The target was a bleomycin resistance protein from Bacteroidota, a member of a family known for sequestering the antibiotic bleomycin. Its site was formed mainly by a helix near the N-terminus, the loop after it, and the end of a helix later in the chain. The binder was a nanobody (VHH).

Target sequence: MKIIPILRCNDLKEAVAFYTNVLDFTLKYPNDSDNKWAIDLIKNDAEILLTSMDGTPRIAIIVRVDDVDALFKKYIDRGLTVPNNPDSPVHNAPINQTWGMREFYVNDPSGNTLRFTAPID

Starting nanobody sequence: QVQLQESGGGLVQPGGSLRLSCAASGDLSNVKVMGWYRQSPGKQRELVATINKYGYAYHVYSVKGRFTISRENAKNAWYLQMNSLKPEDTGVYYCHAYFEDGSSSWGQGTQVTVSS

Backbone model:
């Protein structure tokens, strides 16, 4: 069984550009680049569906990864902009959470949140 | 190994325009993302814009609406049209290619100076 999150996008082209150029996803169906409704993206074993259709709520998803620090550095090098918000340190850089996970959060252009996480140990 | 060469830099007044070009030699069949970075004096190199192999373009907030990245697949080339230039845009601009295996190629850089 496989779960594929559906992420609502205000602008499908902008969202695809963010996920592919910054977060290193690729199109599952390379010939589907002109689709106006929905684009499937993959990275390693992960799959997501971006949609411009109304009525899809904004969501948060947890992304388990091997090394949050290495991944964050890659994303910064690829153009990830951090908000520099003192009220949300986890959006600014990887931090250790009190529940034993090291995490950083990424908000996409449409308000969905990806929570990249790995055990502290 | 892919080699990248920038052209089109120069001196321009505030509000002016420049068009940067990046020509690639070698094999681009495994390229994922092509782009432009810049380095201002005393600062770290920063991303400006990228375009992927599917044609999706991403621009950082500070240049959005003023700069446009584009590519020409048949010529292994990509471009940065820079409009409404500001003194803050001054720096050395590098073209960049990021590949499927996680490696990168960089150009040598071209100077852009925006000064009254």

All structures and outcomes here were computed from a model's assessment of the interface, and none was measured. Residues are numbered sequentially along each chain, not by an antibody scheme.

At the start, the binder's CDR2 covered the first helix, with T50, N52, Y56 and Y58 gathered around target N21, while Y54 reached the adjoining loop. Binder K32 in CDR1 formed a salt bridge with target D24, and Y98 in CDR3 met target R78. Each trial mutated the best design so far, called the parent, and was compared with it.

## Trial 1: Y58F

Y58F came out ahead in the prediction and became the parent. The CDR2 tyrosine had rested against target A17, F18, N21 and V22, whereas phenylalanine lay against N21, V22 and G79. Burying a hydroxyl without a partner is costly, so this largely nonpolar patch may have suited the bare ring, although the contacts did not establish that.

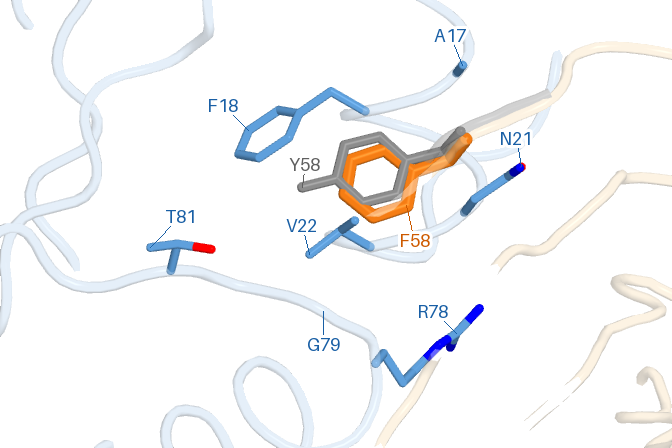
Y58F, with the old side chain in gray, the new one in orange, and target residues including F18, N21, V22 and G79 in blue. These views use one predicted model apiece and draw its polar contacts as dashes; the description keeps to bonds found in a majority of the models.

## Trial 2: Y56S/Y98F

Y56S/Y98F fell far behind in the prediction. In the parent, binder Y56 spanned target K13, V16, A17 and S33, while binder Y98 leaned on target R78 and hydrogen-bonded to K74. The variant could not be placed reliably, so its contacts were unknown. Losing the large ring at 56 was a plausible cause, but the two mutations were not separated.

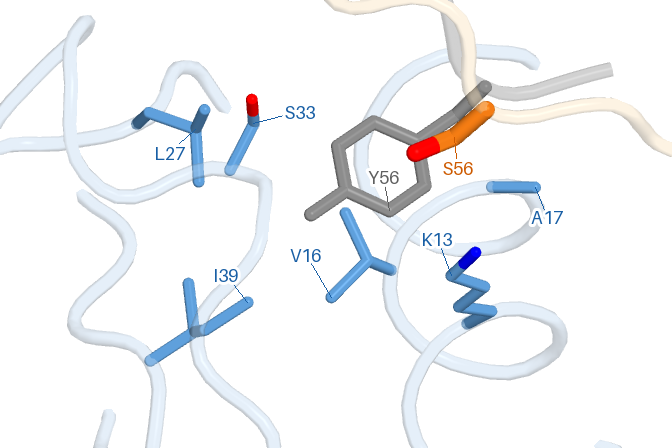
Y56S beside target K13, V16, A17, L27, S33 and I39.

## Trial 3: Y56F/Y98R

The prediction put Y56F/Y98R ahead, and both mutations were carried forward. Binder F56 gave up the tyrosine's hydrogen bond to the backbone of target S33, but kept its packing and added L27. Binder R98 lost the bond to target K74, forming instead a salt bridge with D24 and a hydrogen bond to the N21 backbone.

The new arginine also lay against target R78. Arginines can stack despite their like charges, and the nearby aspartate may have eased the repulsion. Either mutation, or both, could have supplied the gain.

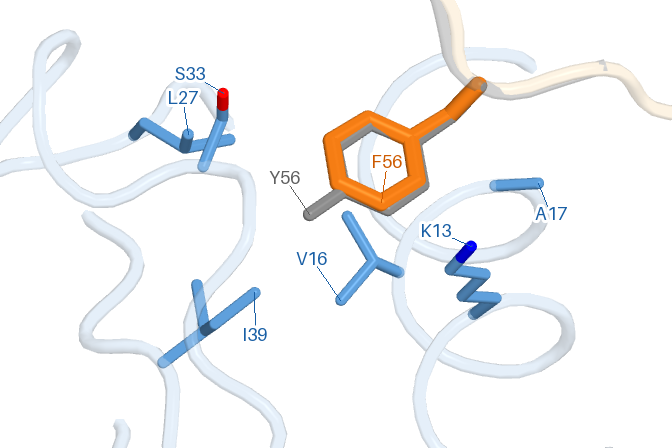
Y56F among target K13, V16, A17, L27, S33 and I39.

## Trial 4: Y54N

Y54N left the design far behind the parent in the prediction. The CDR2 tyrosine had covered target L27 and P30, while asparagine only grazed L27 and S33. Elsewhere, binder N52 and F58 stopped packing against target N21, and binder Y37 lost its bond to the target D77 backbone. New contacts from binder V33 to target N21 and binder F58 to target A17 apparently did not compensate.

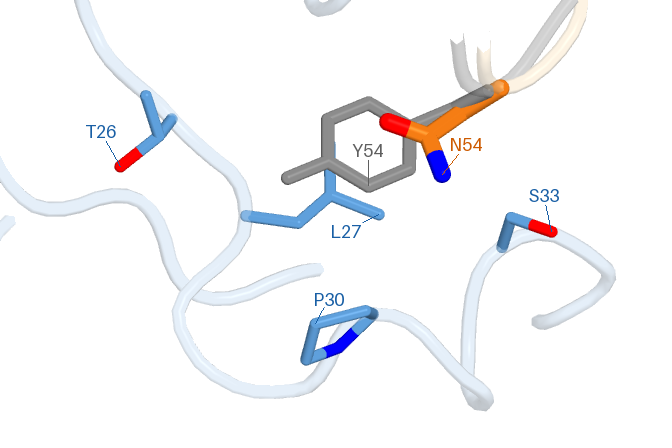
Y54N near target T26, L27, P30 and S33.

## Trial 5: V33I/Y54Q

V33I/Y54Q finished about level in the prediction, and the parent stayed. Binder I33, in CDR1, reached target N21, while binder Q54 held target L27 and exchanged P30 for S33. Target N21 gained a backbone hydrogen bond with binder T50 but lost its contacts with binder N52. A ring at 54 thus seemed dispensable here, perhaps because L27 remained covered.

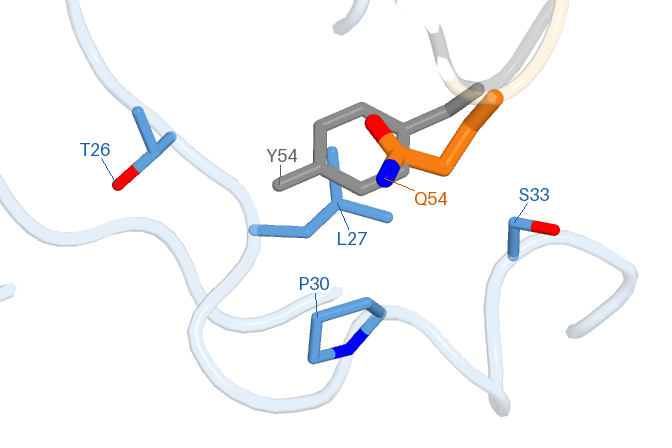
Y54Q near target T26, L27, P30 and S33.

## Trial 6: Y54R/F56Y

With Y54R/F56Y, the design came out behind in the prediction. Binder R54 kept target L27 and hydrogen-bonded to S33 and the P30 backbone. Binder Y56 regained its bond to the target S33 backbone, but lost its packing on L27 and S33 and its backbone bond to N21. The bonds from binder N52 to target N21 and binder Y37 to target D77 also disappeared. New polar contacts on the loop may have been a poor trade for those at the center.

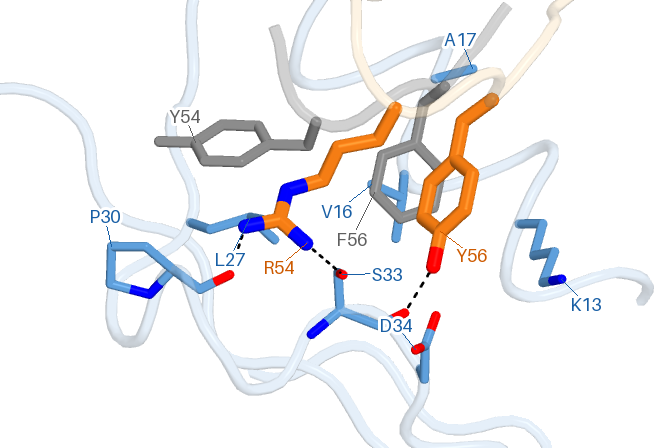
Y54R and F56Y with target K13, V16, A17, L27, P30 and S33.

## Trial 7: I51V/R98L

I51V/R98L trailed by a wide margin in the prediction. Binder position 51, in CDR2, hardly reached target N21 with either side chain. Leucine at 98 still lay against target R78, but could form neither the salt bridge to D24 nor the bond to the N21 backbone. Those polar losses were the likelier explanation.

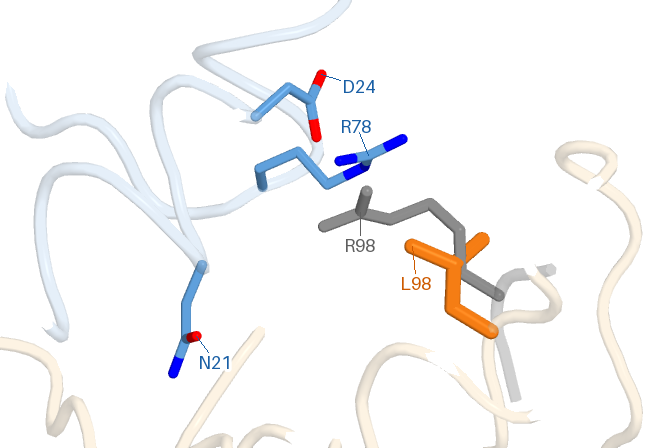
R98L beside target N21, D24 and R78.

## Trial 8: V33I

On its own, V33I was roughly even with the parent in the prediction and was not kept. The extra carbon turned a glancing contact with target N21 into packing, but binder R98 lost its hydrogen bond to that residue's backbone. The two effects may have cancelled.

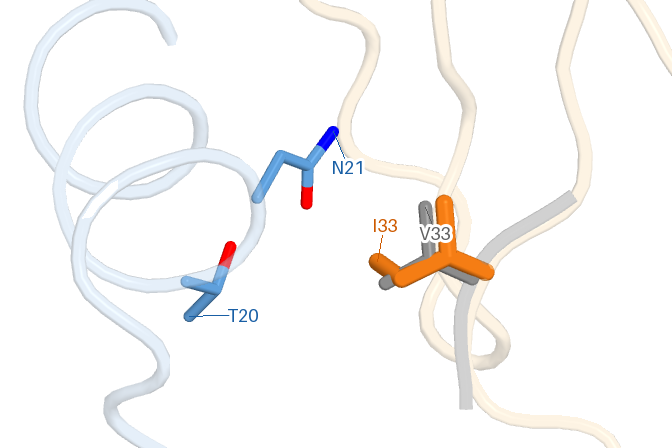
V33I beside target T20 and N21.

## Trial 9: K32N/F58Y

K32N/F58Y came out neither ahead nor behind in the prediction, leaving the parent in place. Binder K32 had been hydrogen-bonded to the target D24 backbone, whereas the shorter asparagine found no lasting partner. Binder Y58 kept the parent's packing on target F18, N21, V22 and G79 and added a bond to the G79 backbone. Either both changes mattered little, or a gain offset a loss.

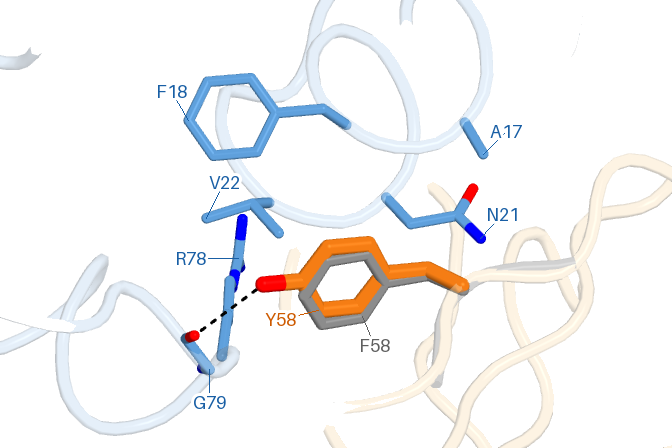
F58Y with target A17, F18, N21, V22, R78 and G79.

## Trial 10: A57I/R98T

The prediction placed A57I/R98T far behind. Enlarging binder position 57 in CDR2 added nothing to its faint contact with target A17 and N21. Threonine at 98, short and uncharged, lost the links to target D24 and N21 and only brushed R78. This again suggested a need for arginine's reach and charge, though harm from A57I could not be excluded.

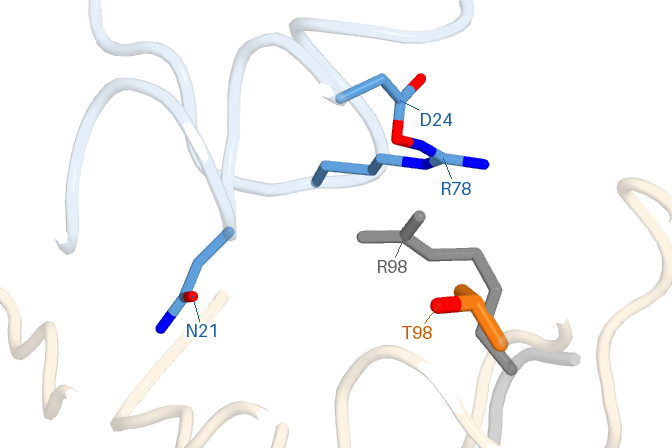
R98T beside target N21, D24 and R78.

## Trial 11: F58Y/R98Y

F58Y/R98Y, which restored two starting residues, ended behind the parent in the prediction. Binder Y58 gained target A17 but let go of N21 and G79, while binder V33 picked up packing on N21. Binder Y98 rested on target R78 without bonding to D24 or N21. The setback was smaller than in the variants with leucine or threonine at 98, possibly because an aromatic face pairs well with the target's arginine.

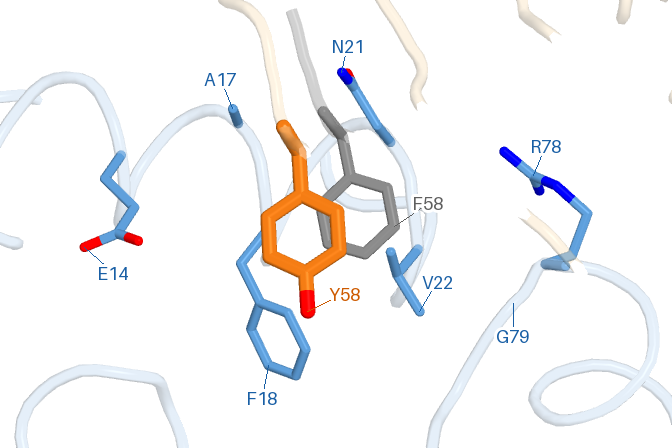
F58Y with target residues including A17, F18, N21, V22 and G79.

## Trial 12: N52H/F56H

N52H/F56H dropped far behind in the prediction. Binder H52 lay against target T20 and N21 but did not reproduce asparagine's hydrogen bonds to them. Binder H56 retained target V16, A17 and L27 and the backbone bond to N21, yet no longer reached K13 or S33. Histidine may have had the wrong bonding geometry at 52 and too little nonpolar surface at 56.

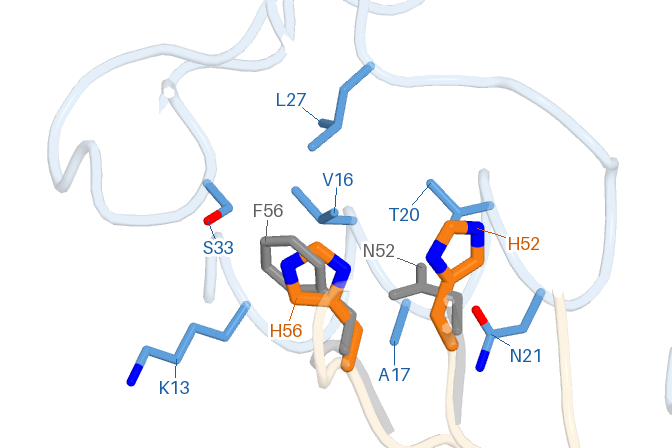
N52H and F56H with target K13, V16, A17, T20, N21, L27 and S33.

## Trial 13: T50G/F58G

T50G/F58G came out a long way behind in the prediction. Binder T50 had hydrogen-bonded to target N21, and binder F58 had covered target F18, N21, V22 and G79. Without these side chains, the model found no dependable arrangement of the complex. Glycine also makes a backbone more flexible, so CDR2 may have lost shape along with contact surface.

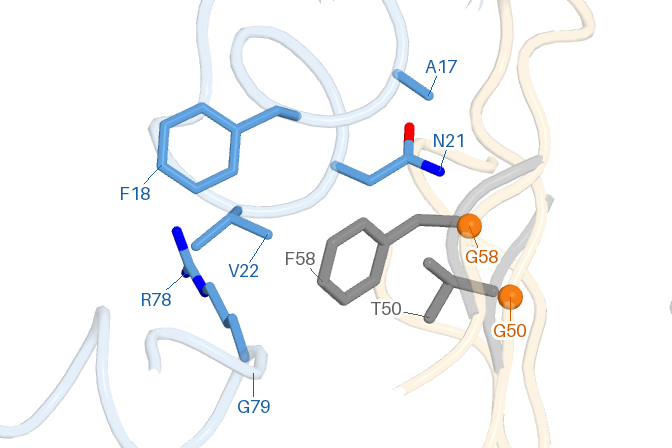
T50G and F58G, laid onto the parent's pose, near target A17, F18, N21, V22, R78 and G79.

## Trial 14: K32N/R98Q

In the prediction, K32N/R98Q lagged far behind. Binder N32 lost contact with target D24. Binder Q98 hydrogen-bonded to target R78 but gave up D24 and the N21 backbone. Since K32N had been tolerated in trial 9, losing the arginine was the likelier cause, perhaps made worse because neither position now held D24.

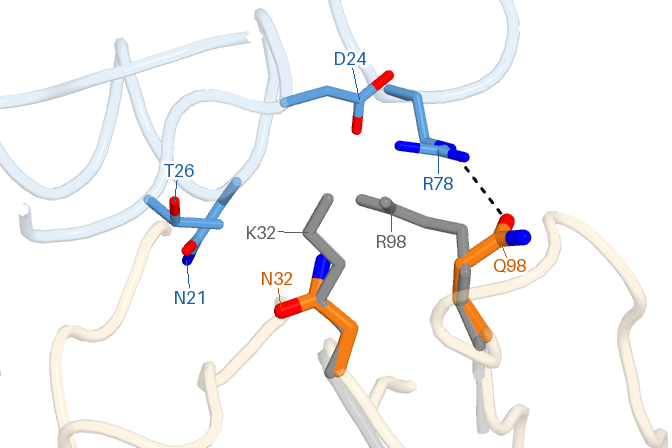
K32N and R98Q with target N21, D24, T26 and R78.

## Trial 15: N52H/Y54L

N52H/Y54L landed far behind in the prediction. Binder H52 scarcely met target T20 and N21, and binder L54 kept target L27 but lost P30. Binder V33 gained packing on target N21. As in trial 12, the missing hydrogen bonds at 52 were a reasonable suspect, though that mutation was never tested alone.

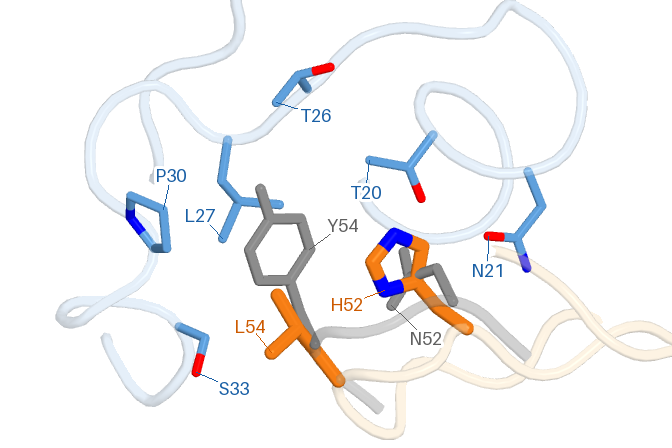
N52H and Y54L with target T20, N21, T26, L27, P30 and S33.

## Trial 16: T50S/Y54N

T50S/Y54N moved ahead in the prediction and became the parent. Binder S50 lost threonine's packing on target N21, but kept the hydrogen bond and added a backbone one. Binder N54 rested on target L27 without reaching P30, and binder N52 stopped packing against N21 while still bonding to it.

Y54N alone had fallen far behind this same parent, so T50S made the difference between the two variants. Removing a methyl group may have let CDR2 settle so that the short asparagine reached L27. Whether T50S would have helped alone remained unknown.

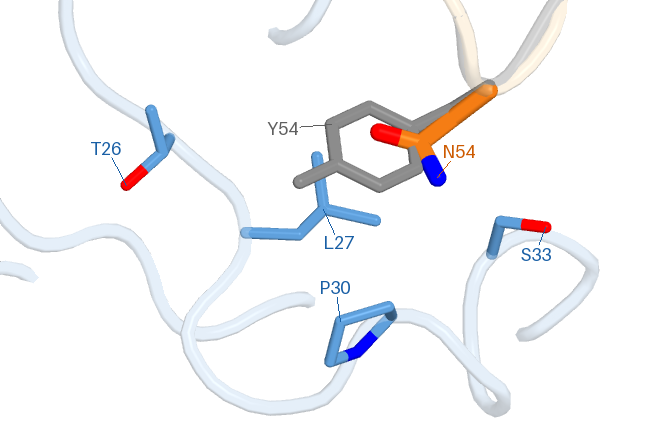
Y54N near target T26, L27, P30 and S33.

## Trial 17: I51E/N52A

I51E/N52A finished far behind the new parent in the prediction. Alanine at binder position 52 lacked the amide that had hydrogen-bonded to target T20 and N21, a loss shared by every replacement there. Binder position 51 remained marginal to the interface, but it usually faces the nanobody's core, where a charge could have done separate harm.

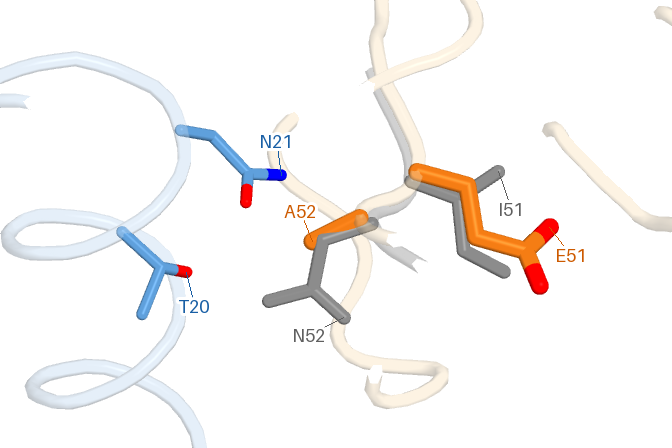
I51E and N52A beside target T20 and N21.

## The resulting design

The best design came from trial 16 and carried T50S/Y54N/Y56F/Y58F/Y98R. It came out far ahead of the start in the prediction, with a confidently modelled interface.

Final nanobody sequence: QVQLQESGGGLVQPGGSLRLSCAASGDLSNVKVMGWYRQSPGKQRELVASINKNGFAFHVYSVKGRFTISRENAKNAWYLQMNSLKPEDTGVYYCHARFEDGSSSWGQGTQVTVSS

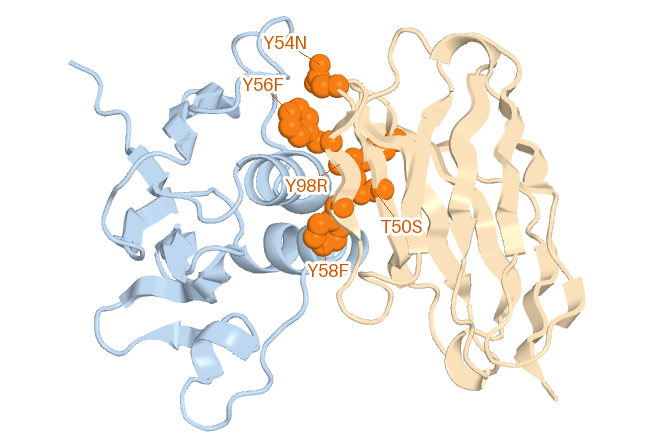
The whole final complex, with the target in pale blue, the binder in pale orange, and side chains that differ from the start as orange spheres.

## What the predictions favored

The predictions favored a binder that surrounded target N21 with hydrogen bonds and placed aromatic rings on either side. Serine at binder position 50 and asparagine at 52 supplied the polar center. Phenylalanine at 56 covered the target patch around V16, A17 and L27, while phenylalanine at 58 covered F18, V22 and G79, with tyrosine tolerated there in one pairing. Arginine was preferred at binder position 98, where it linked target D24 and the N21 backbone while lying against R78.

Binder position 54 depended on its neighbors, with asparagine favored only alongside S50. Around the edge, binder K32 paired with target D24, and the untested framework residues Y37, L47 and K64 met target D77, the R78 and G79 surface, and E14, respectively.

The predictions disfavored variants that replaced binder N52 or R98, put serine or histidine at 56, or reduced 50 and 58 to glycine, although all of these came from paired mutations. Extra packing at 33 brought no predicted gain, nor did new bonds to the target loop when bonds to N21 were lost with them.